A site that mixes exposed hydrophobic side chains with carboxylates poses a double problem: a binder has to cover the greasy surface without stranding the charges beside it. The target here, [ribosomal protein bS18]-alanine N-acetyltransferase, presented such a site across several strands, neighbouring loops and a C-terminal tail bearing two phenylalanines.

Target sequence: MIRTMQASDVDSVAQIEKLVQTHPWSRQQFIESLNSYQCTVIELNSKVVGFCILQPVLDEANLLLMAVDPKMQGQGLGYELLSASIDQLKNEPVQIFLEVRESNKAAIGLYEKTGFHQIDLRRNYYPTQEGGRENAVIMVKTCTDDFASLF

Starting design, a 91-residue minibinder: GMEDLLRIMEEHRGRPKEAFRRIFERLRRSRDARLAAEFRRRVVLPKMRMFRELRDRAREQGDEAAFRLYRSAYIFLAEQRARLLRFIREQ

The two are predicted to dock like this:
């Protein structure tokens, strides 16, 4: 079940992010997101197993963060969560953007299945555990044809 | 060949998402990496250059509505360029 994230979900959401990130958002960042962004969770058996944070901006949106509990991956939950969260965006964006570590092949694969494609690369954008840096892949999904008259 | 892809573009004027969906269906059936590369070079890249120039001019002129429209078209084609490159690599 996909529903709006509540303040009572934040501890569960933060725990899931710690399982998948080396530099997770703080609890306070999640709390602030509830007031500023579209925040959704996916539940199984009354347990939060994933979350998605989208930032609408005019006629666009940014996917700021999403995760699914590693134990629940491989069941299509990420696709379901992201697709439903995009469909709920009230600003009906033309395009949605995201940034992701180049090494994160699983997330890139999910985004590609959801209709995102890489359009750019930001060199040395993310720190690594080894003390170096790695590239960010910039991906976009076109949701509407507001530019159709140009074609 | 190329005639088929150009016909799809013409038949779907004003419907670019549908046009590109059909183009990829056609490319997938033929598994023709050379045709995909030719379409990228002859159609997609020139249109990207055109929309980039129009976008930049609109920004210089302070025409926000035109800027956003050309930017969206440019980004859409950058997306299709990436799909074509992936298709080519996977053949």
């Amino acid at each position: 079940m996909i529903r709006t994230m509540q303040a009572s979900d934040v501890d569960s959401v933060a725990q899931i992010e710690k399982l998948v990130q080396t530099h997770p958002w703080s609890r306070q960042q999640f709390i602030e997101s509830l007031n500023s962004y579209q925040c959704t969770v996916i539940e199984l058996n009354s347990k939060v197993v994933g979350f998605c944070i989208l930032q609408p901006v005019l006629d666009e949106a940014n996917l700021l963060l999403m995760a699914v509990d590693p134990k629940m991956q491989g069941q299509g939950l990420g696709y379901e969560l992201l697709s439903a969260s995009i469909d709920q965006l009230k600003n009906e964006p033309v395009q949605i953007f995201l940034e992701v570590r180049e090494s994160n092949k699983a997330a890139i694969g999910l985004y590609e299945k959801t209709g995102f494609h890489q359009i750019d690369l930001r060199r040395n954008y993310y720190p690594t555990q080894e003390g170096g840096r790695e590239n960010a892949v910039i991906m976009v999904k076109t949701c509407t044809d507001d530019f159709a008259s140009l074609f | 060949g190329m005639e088929d892809l150009l016909r799809i573009m013409e038949e779907h004027r004003g419907r670019p998402k549908e046009a590109f969906r059909r183009i990829f269906e056609r490319l997938r059936r033929s598994r023709d990496a050379r045709l995909a590369a030719e379409f990228r070079r002859r159609v997609v890249l020139p249109k990207m250059r055109m929309f980039r120039e129009l976008r930049d001019r609109a920004r210089e002129q302070g025409d926000e509505a035109a800027f956003r429209l050309y930017r969206s078209a440019y980004i859409f084609l950058a997306e299709q360029r990436a799909r074509l490159l992936r298709f080519i690599r996977e053949q």

Nothing was measured at the bench: every structure and every outcome came from a prediction model.

At the start, binder helix 4 lay across the target's strands and tail, with arginines reaching target Asp59 and Glu60 at one end and Glu112 at the other. Binder helices 2 and 3 also met the tail, around target Phe147, Leu150 and Phe151. At each step a script made substitutions in the current lead, the best binder up to that point.

Step 1 combined p.Lys17Glu in helix 2 with p.Ser72Arg in helix 4, and the model judged the result much less likely to bind. Lys17 had hydrogen-bonded to the backbone of target Thr142 and Cys143, whereas Glu17 found no lasting partner. Arg72 still touched target Phe147 but lost the backbone hydrogen bond to Gln95, and the binder shifted. Repulsion between Glu17 and target Asp145 may have contributed, though the two substitutions were not separated.

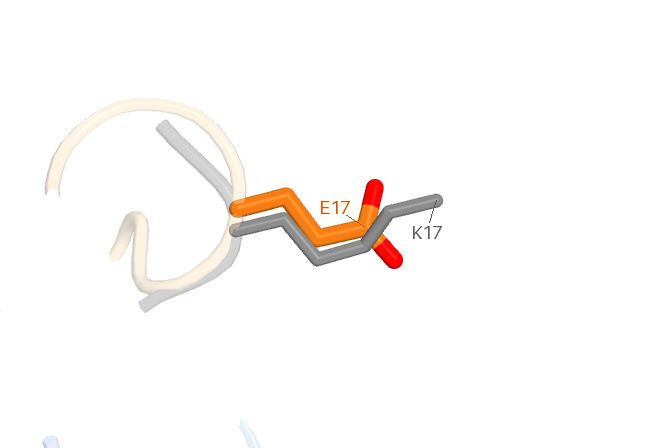
The p.Lys17Glu site, with the old binder laid onto the new pose and no target residue near enough to draw; close-ups show old side chains in gray, new ones in orange and target residues in blue. Here and below, any dashes link polar atoms that lie close in one sampled model; the discussion ignores those that don't recur across predictions.

In step 2, p.Ser72Val made the design less likely to bind, by the model. Valine retained serine's contacts and added packing against target Val94 and Gln95. Elsewhere, however, binder Phe76 left target Phe151, and binder Pro16 left target Asp145. The branched side chain may have gained local contact at the expense of the fit around the tail.

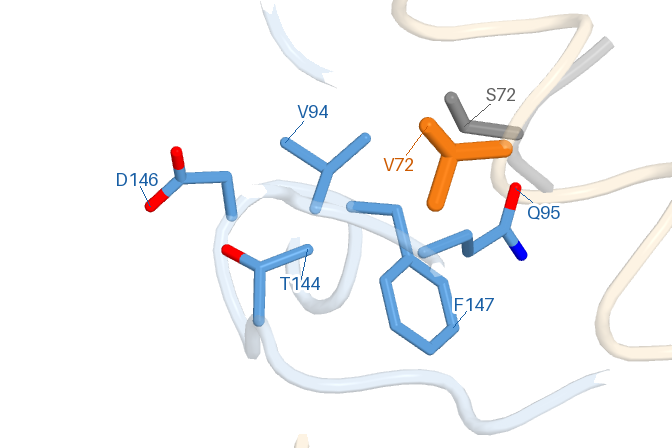
The p.Ser72Val substitution among target Val94, Gln95, Thr144, Asp146 and Phe147.

Step 3, p.Pro16Trp in helix 2, lowered the predicted likelihood of binding. Proline had nestled against target Asp145, Phe147, Ala148 and Phe151. Tryptophan reached Leu150 and both phenylalanines, but the backbone hydrogen bonding of binder Gly14 moved from target Phe151 to Phe147 and Ala148, and binder Phe51 lost Phe151. The bulky indole apparently rearranged how the tail was held.

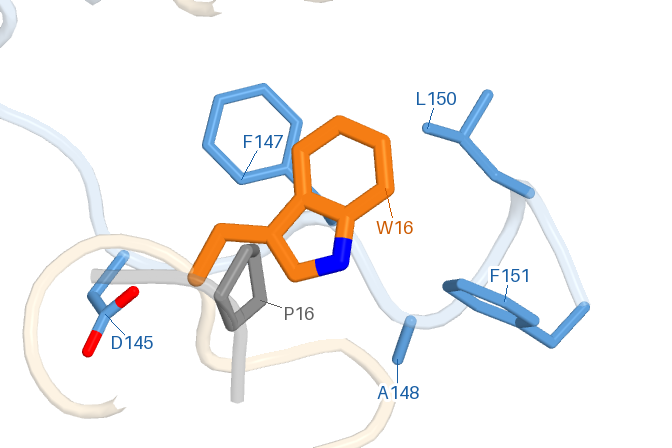
Target Asp145, Phe147, Ala148, Leu150 and Phe151 around p.Pro16Trp.

Step 4 introduced p.Ala78Lys and p.Arg86Glu in helix 4, leaving the design about as likely to bind in the model. Lys78 kept alanine's contact with target Ile119 and added a salt bridge to Asp120. Glu86 replaced a salt bridge to target Glu112 with a close pair of negative charges. Gain and loss may have cancelled, and neither substitution was kept.

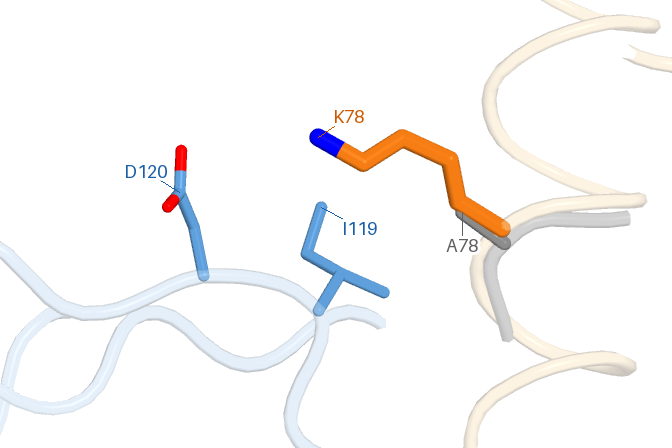
The p.Ala78Lys substitution beside target Ile119 and Asp120.

With p.Arg71Lys and p.Glu79Asn, both in helix 4, step 5 was far less likely to bind, according to the model. Arg71 had paired with target Glu60, while Glu79 had hydrogen-bonded to target His117 and Thr142. The variant could not be placed reliably, so its contacts were unknown. Both replacements were shorter and may have fallen short of those partners.

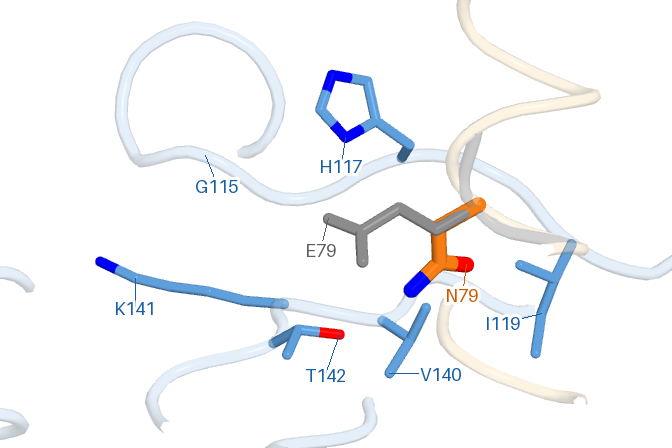
The p.Glu79Asn site, with the variant laid onto the earlier pose near target His117, Val140, Lys141 and Thr142.

Step 6 paired p.Lys17Met in helix 2 with p.Ile75Val in helix 4, and the model found the design more likely to bind. Methionine gave up lysine's hydrogen bonds but lay along the whole target stretch from Thr142 to Asp145, a role suited to a flexible, uncharged chain. Val75 preserved isoleucine's packing on target Gln95, Phe97 and Val140, and binder Glu79 gained a hydrogen bond to the backbone of target Thr142. Neither substitution could be credited alone, and both entered the current lead.

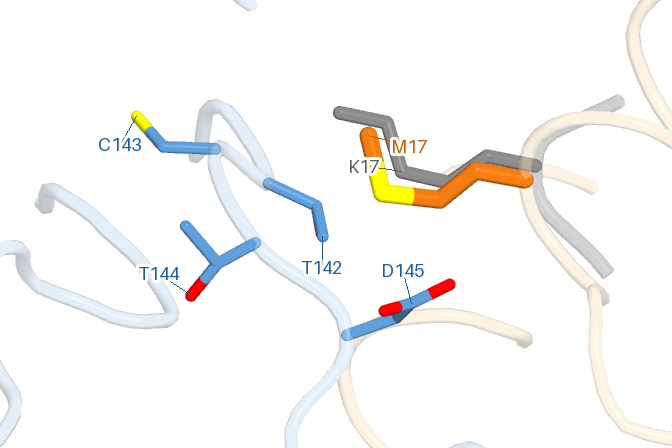
The p.Lys17Met substitution alongside target Thr142, Cys143, Thr144 and Asp145.

In step 7, p.Arg71His left the modelled chance of binding essentially unchanged. Histidine only grazed target Glu60, where arginine had formed a salt bridge, and binder Arg68 lost its bridge to the same residue. Pairing with Glu60 therefore seemed dispensable, as surface ion pairs often are. The current lead retained Arg71.

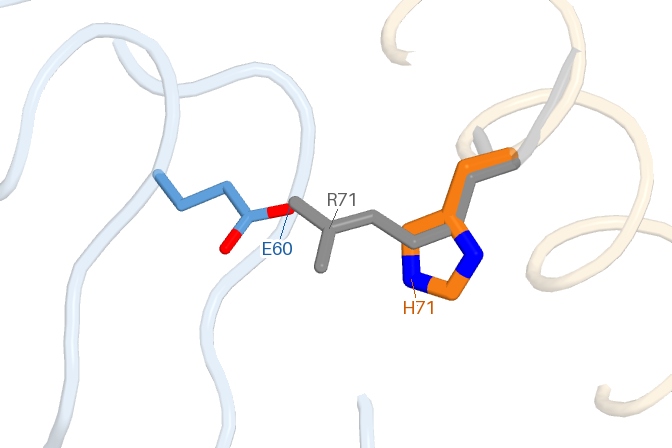
The p.Arg71His substitution next to target Glu60.

Step 8, p.Ala73Tyr in helix 4, made binding much less likely by the model. Tyrosine touched target Phe147 and Phe151, as alanine had. But binder Gly14 and Phe51 both lost hold of Phe151, and binder Pro16 parted from target Ala148. The ring probably took up space that the tail needed.

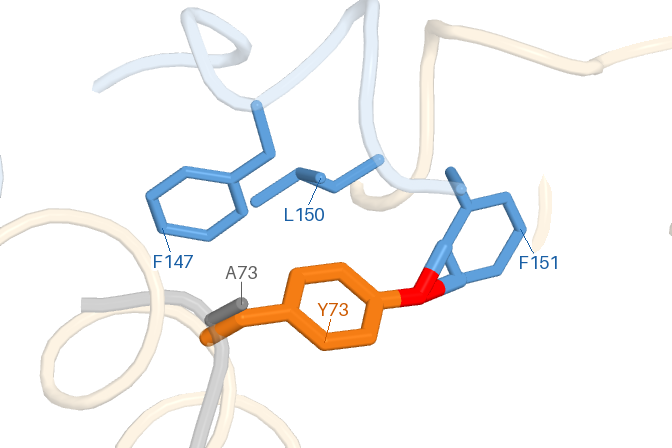
Target Phe147, Leu150 and Phe151 around p.Ala73Tyr.

Step 9 changed two neighbours in helix 4, p.Val75Gly and p.Phe76Asn, and the predicted likelihood of binding fell steeply. Val75 had covered target Gln95, Phe97 and Val140, and Phe76 had rested against target Thr142, Phe147 and Phe151. No dependable arrangement of the complex emerged. Stripping nonpolar surface from the centre of the interface was a plausible cause, and glycine may also have loosened the helix.

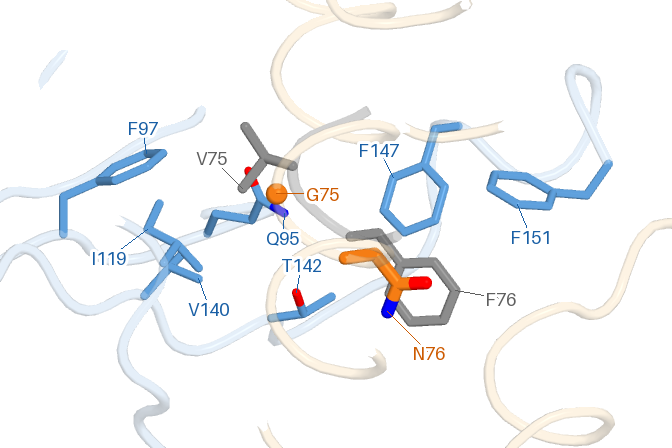
The p.Val75Gly and p.Phe76Asn substitutions with target Gln95, Phe97, Val140, Thr142, Phe147 and Phe151.

In step 10, the reversion p.Met17Lys came with p.Ser72Asn, giving a design that the model rated less likely to bind. Lys17 hydrogen-bonded to the backbone of target Cys143 but kept only Asp145 of methionine's packing partners. Asn72 added hydrogen bonds to target Asp59 and Asp146. These may have been too little to offset the lost packing, although the pair left the cause open.

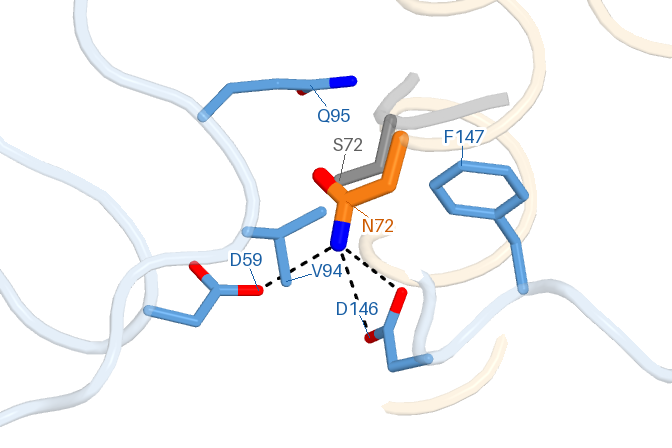
The p.Ser72Asn substitution among target Asp59, Val94, Gln95, Asp146 and Phe147.

After p.Leu77Gly in step 11, the design was much less likely to bind, by the model. Leucine had packed against target Phe151, which glycine scarcely reached. Binder Phe20 and Lys47 now touched that residue, but its backbone hydrogen bond with binder Gly14 disappeared. The target's terminal residue seemed to have lost its seat, perhaps along with some rigidity in helix 4.

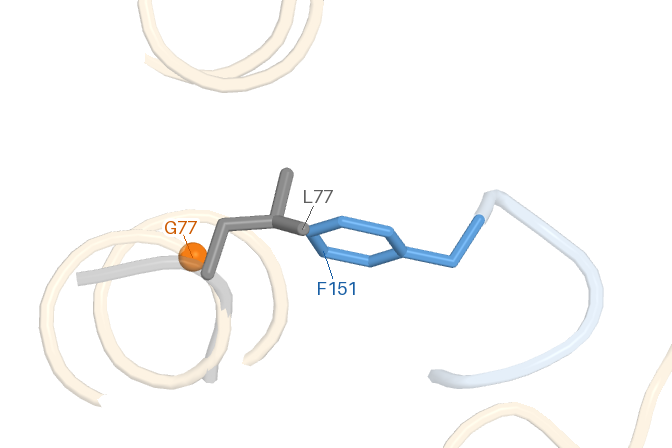
The p.Leu77Gly substitution beside target Phe151.

Step 12 brought in p.Ser72Lys and p.Leu77Met, and binding became more likely in the model. Lys72 kept the backbone hydrogen bond to target Gln95, laid its hydrocarbon stem against Val94 and Phe147, and formed salt bridges to Asp59 and Asp146, which serine could not do. Met77 took over leucine's contact with target Phe151. Although binder Arg68 lost target Leu58 and Glu60, both substitutions were carried into the current lead.

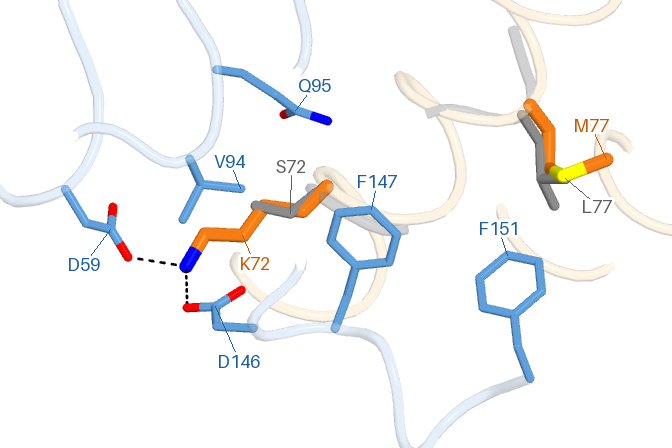
The p.Ser72Lys and p.Leu77Met substitutions with target Asp59, Val94, Gln95, Asp146, Phe147 and Phe151.

Step 13 made the single substitution p.Lys72Met, which the model found less likely to bind. Methionine preserved the packing on target Val94 and Phe147 and the backbone bond to Gln95, but both salt bridges vanished. Because the two side chains are similar in reach, this suggested that lysine's positive charge mattered between the two aspartates.

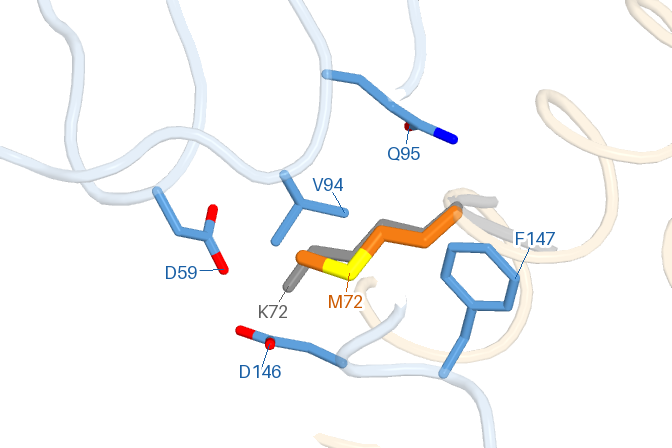
Target Asp59, Val94, Gln95, Asp146 and Phe147 around p.Lys72Met.

In step 14, p.Met17Phe and p.Met77Ile together reduced the predicted chance of binding. Phe17 covered the same target stretch as methionine, Thr142 to Asp145, though adjacent binder Pro16 lost Asp145. Ile77 hardly met target Phe151, on which methionine had packed. Either the rigid ring at 17 or the shorter, branched chain at 77 could have been responsible.

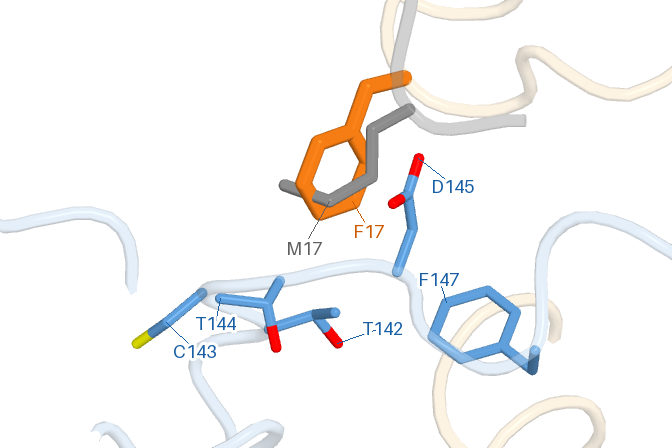
The p.Met17Phe substitution alongside target Thr142 to Asp145 and Phe147.

Step 15 combined p.Gly14Met, in the loop before helix 2, with p.Lys72Tyr, and the variant was less likely to bind by the model. Met14 lost glycine's backbone hydrogen bond with target Phe151 and only brushed Ala148 and Ser149. Tyr72 packed broadly and hydrogen-bonded to target Asp59, but made neither of lysine's salt bridges. Each position thus gave up a specific polar interaction, and either loss may have counted.

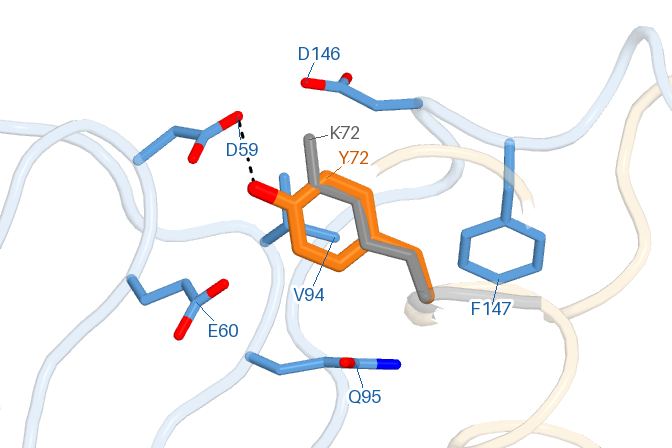
The p.Lys72Tyr substitution among target Asp59, Glu60, Val94, Gln95, Asp146 and Phe147.

With p.Tyr70Arg and p.Phe76Leu in helix 4, step 16 was predicted to be far less likely to bind. Arg70 all but lost tyrosine's contact with target Leu150. Leu76 touched target Thr142, Phe147 and Phe151, as phenylalanine had, while binder Lys72 came away from target Asp146. Removing two aromatic rings may have let the tail settle differently, but their separate roles were unresolved.

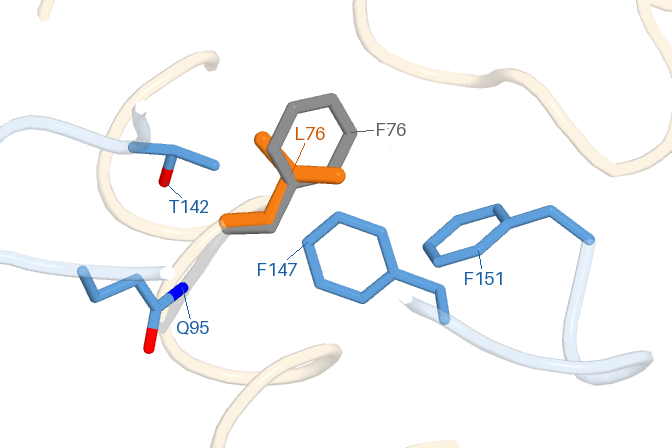
Target Gln95, Thr142, Phe147 and Phe151 around p.Phe76Leu.

Step 17, p.Ala82Gly in helix 4, made the design more likely to bind by the model, and it became the current lead. Alanine had only skimmed target His117 and Gln118, and glycine skimmed Gln118 alone. Nearby, binder Arg81 gained a hydrogen bond to the backbone of target Ile119, and binder Glu79 gained packing on target Lys141. Losing the methyl group may have let the helix sit closer to the strand, outweighing glycine's usual cost to a helix.

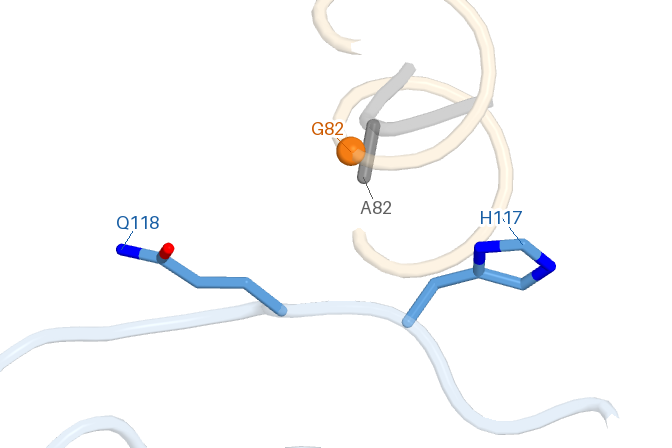
The p.Ala82Gly substitution beside target His117 and Gln118.

Step 18 joined p.Pro16Met in helix 2 to p.Leu69Val in helix 4, and the model considered binding much less likely. Met16 made a backbone hydrogen bond to target Asp145 and still met Phe151, but lost proline's packing on Asp145 and Ala148. Val69 kept target Leu150 but no longer reached Phe147. Binder Lys72 also lost its salt bridge to target Asp146, suggesting that the pair had disturbed the tail more widely.

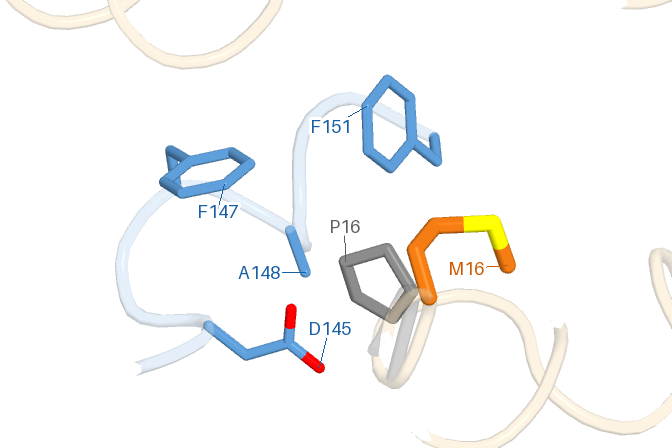
The p.Pro16Met substitution among target Asp145, Phe147, Ala148 and Phe151.

The best design overall was the one from step 17, carrying p.Lys17Met, p.Ser72Lys, p.Ile75Val, p.Leu77Met and p.Ala82Gly. By the model it was far more likely to bind than the starting design, and its interface was predicted with confidence.

Final sequence: GMEDLLRIMEEHRGRPMEAFRRIFERLRRSRDARLAAEFRRRVVLPKMRMFRELRDRAREQGDEAAFRLYRKAYVFMAEQRGRLLRFIREQ

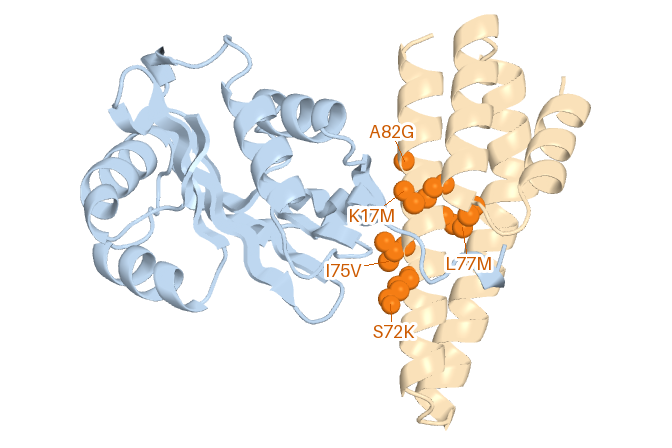
The whole final complex, with the target in pale blue, the binder in pale orange and the side chains that differ from the start as orange spheres.

Taken together, the predictions favored a close-fitting, largely nonpolar cradle for target Phe147, Leu150 and Phe151. Binder Pro16, Phe51, Leu69, Tyr70 and Phe76 lined it, along with a small alanine at 73, methionine or leucine at 77, and the backbone of Gly14. Along the target's strands, they favored a branched hydrophobic residue at binder position 75, glutamate at 79 to reach target His117 and Thr142, and glycine at 82. Lysine at 72 suited the gap between target Asp59 and Asp146, and methionine at 17 followed target Thr142 to Asp145, although several of these preferences rested on paired substitutions.

The predictions disfavored bulky rings at binder positions 16 and 73, glycine at 77, a neutral replacement for Lys72, and every pair that removed Phe76 or Glu79. Salt bridges to target Glu60 appeared optional, and extra contacts generally did not help when they came with a looser hold on the target's tail.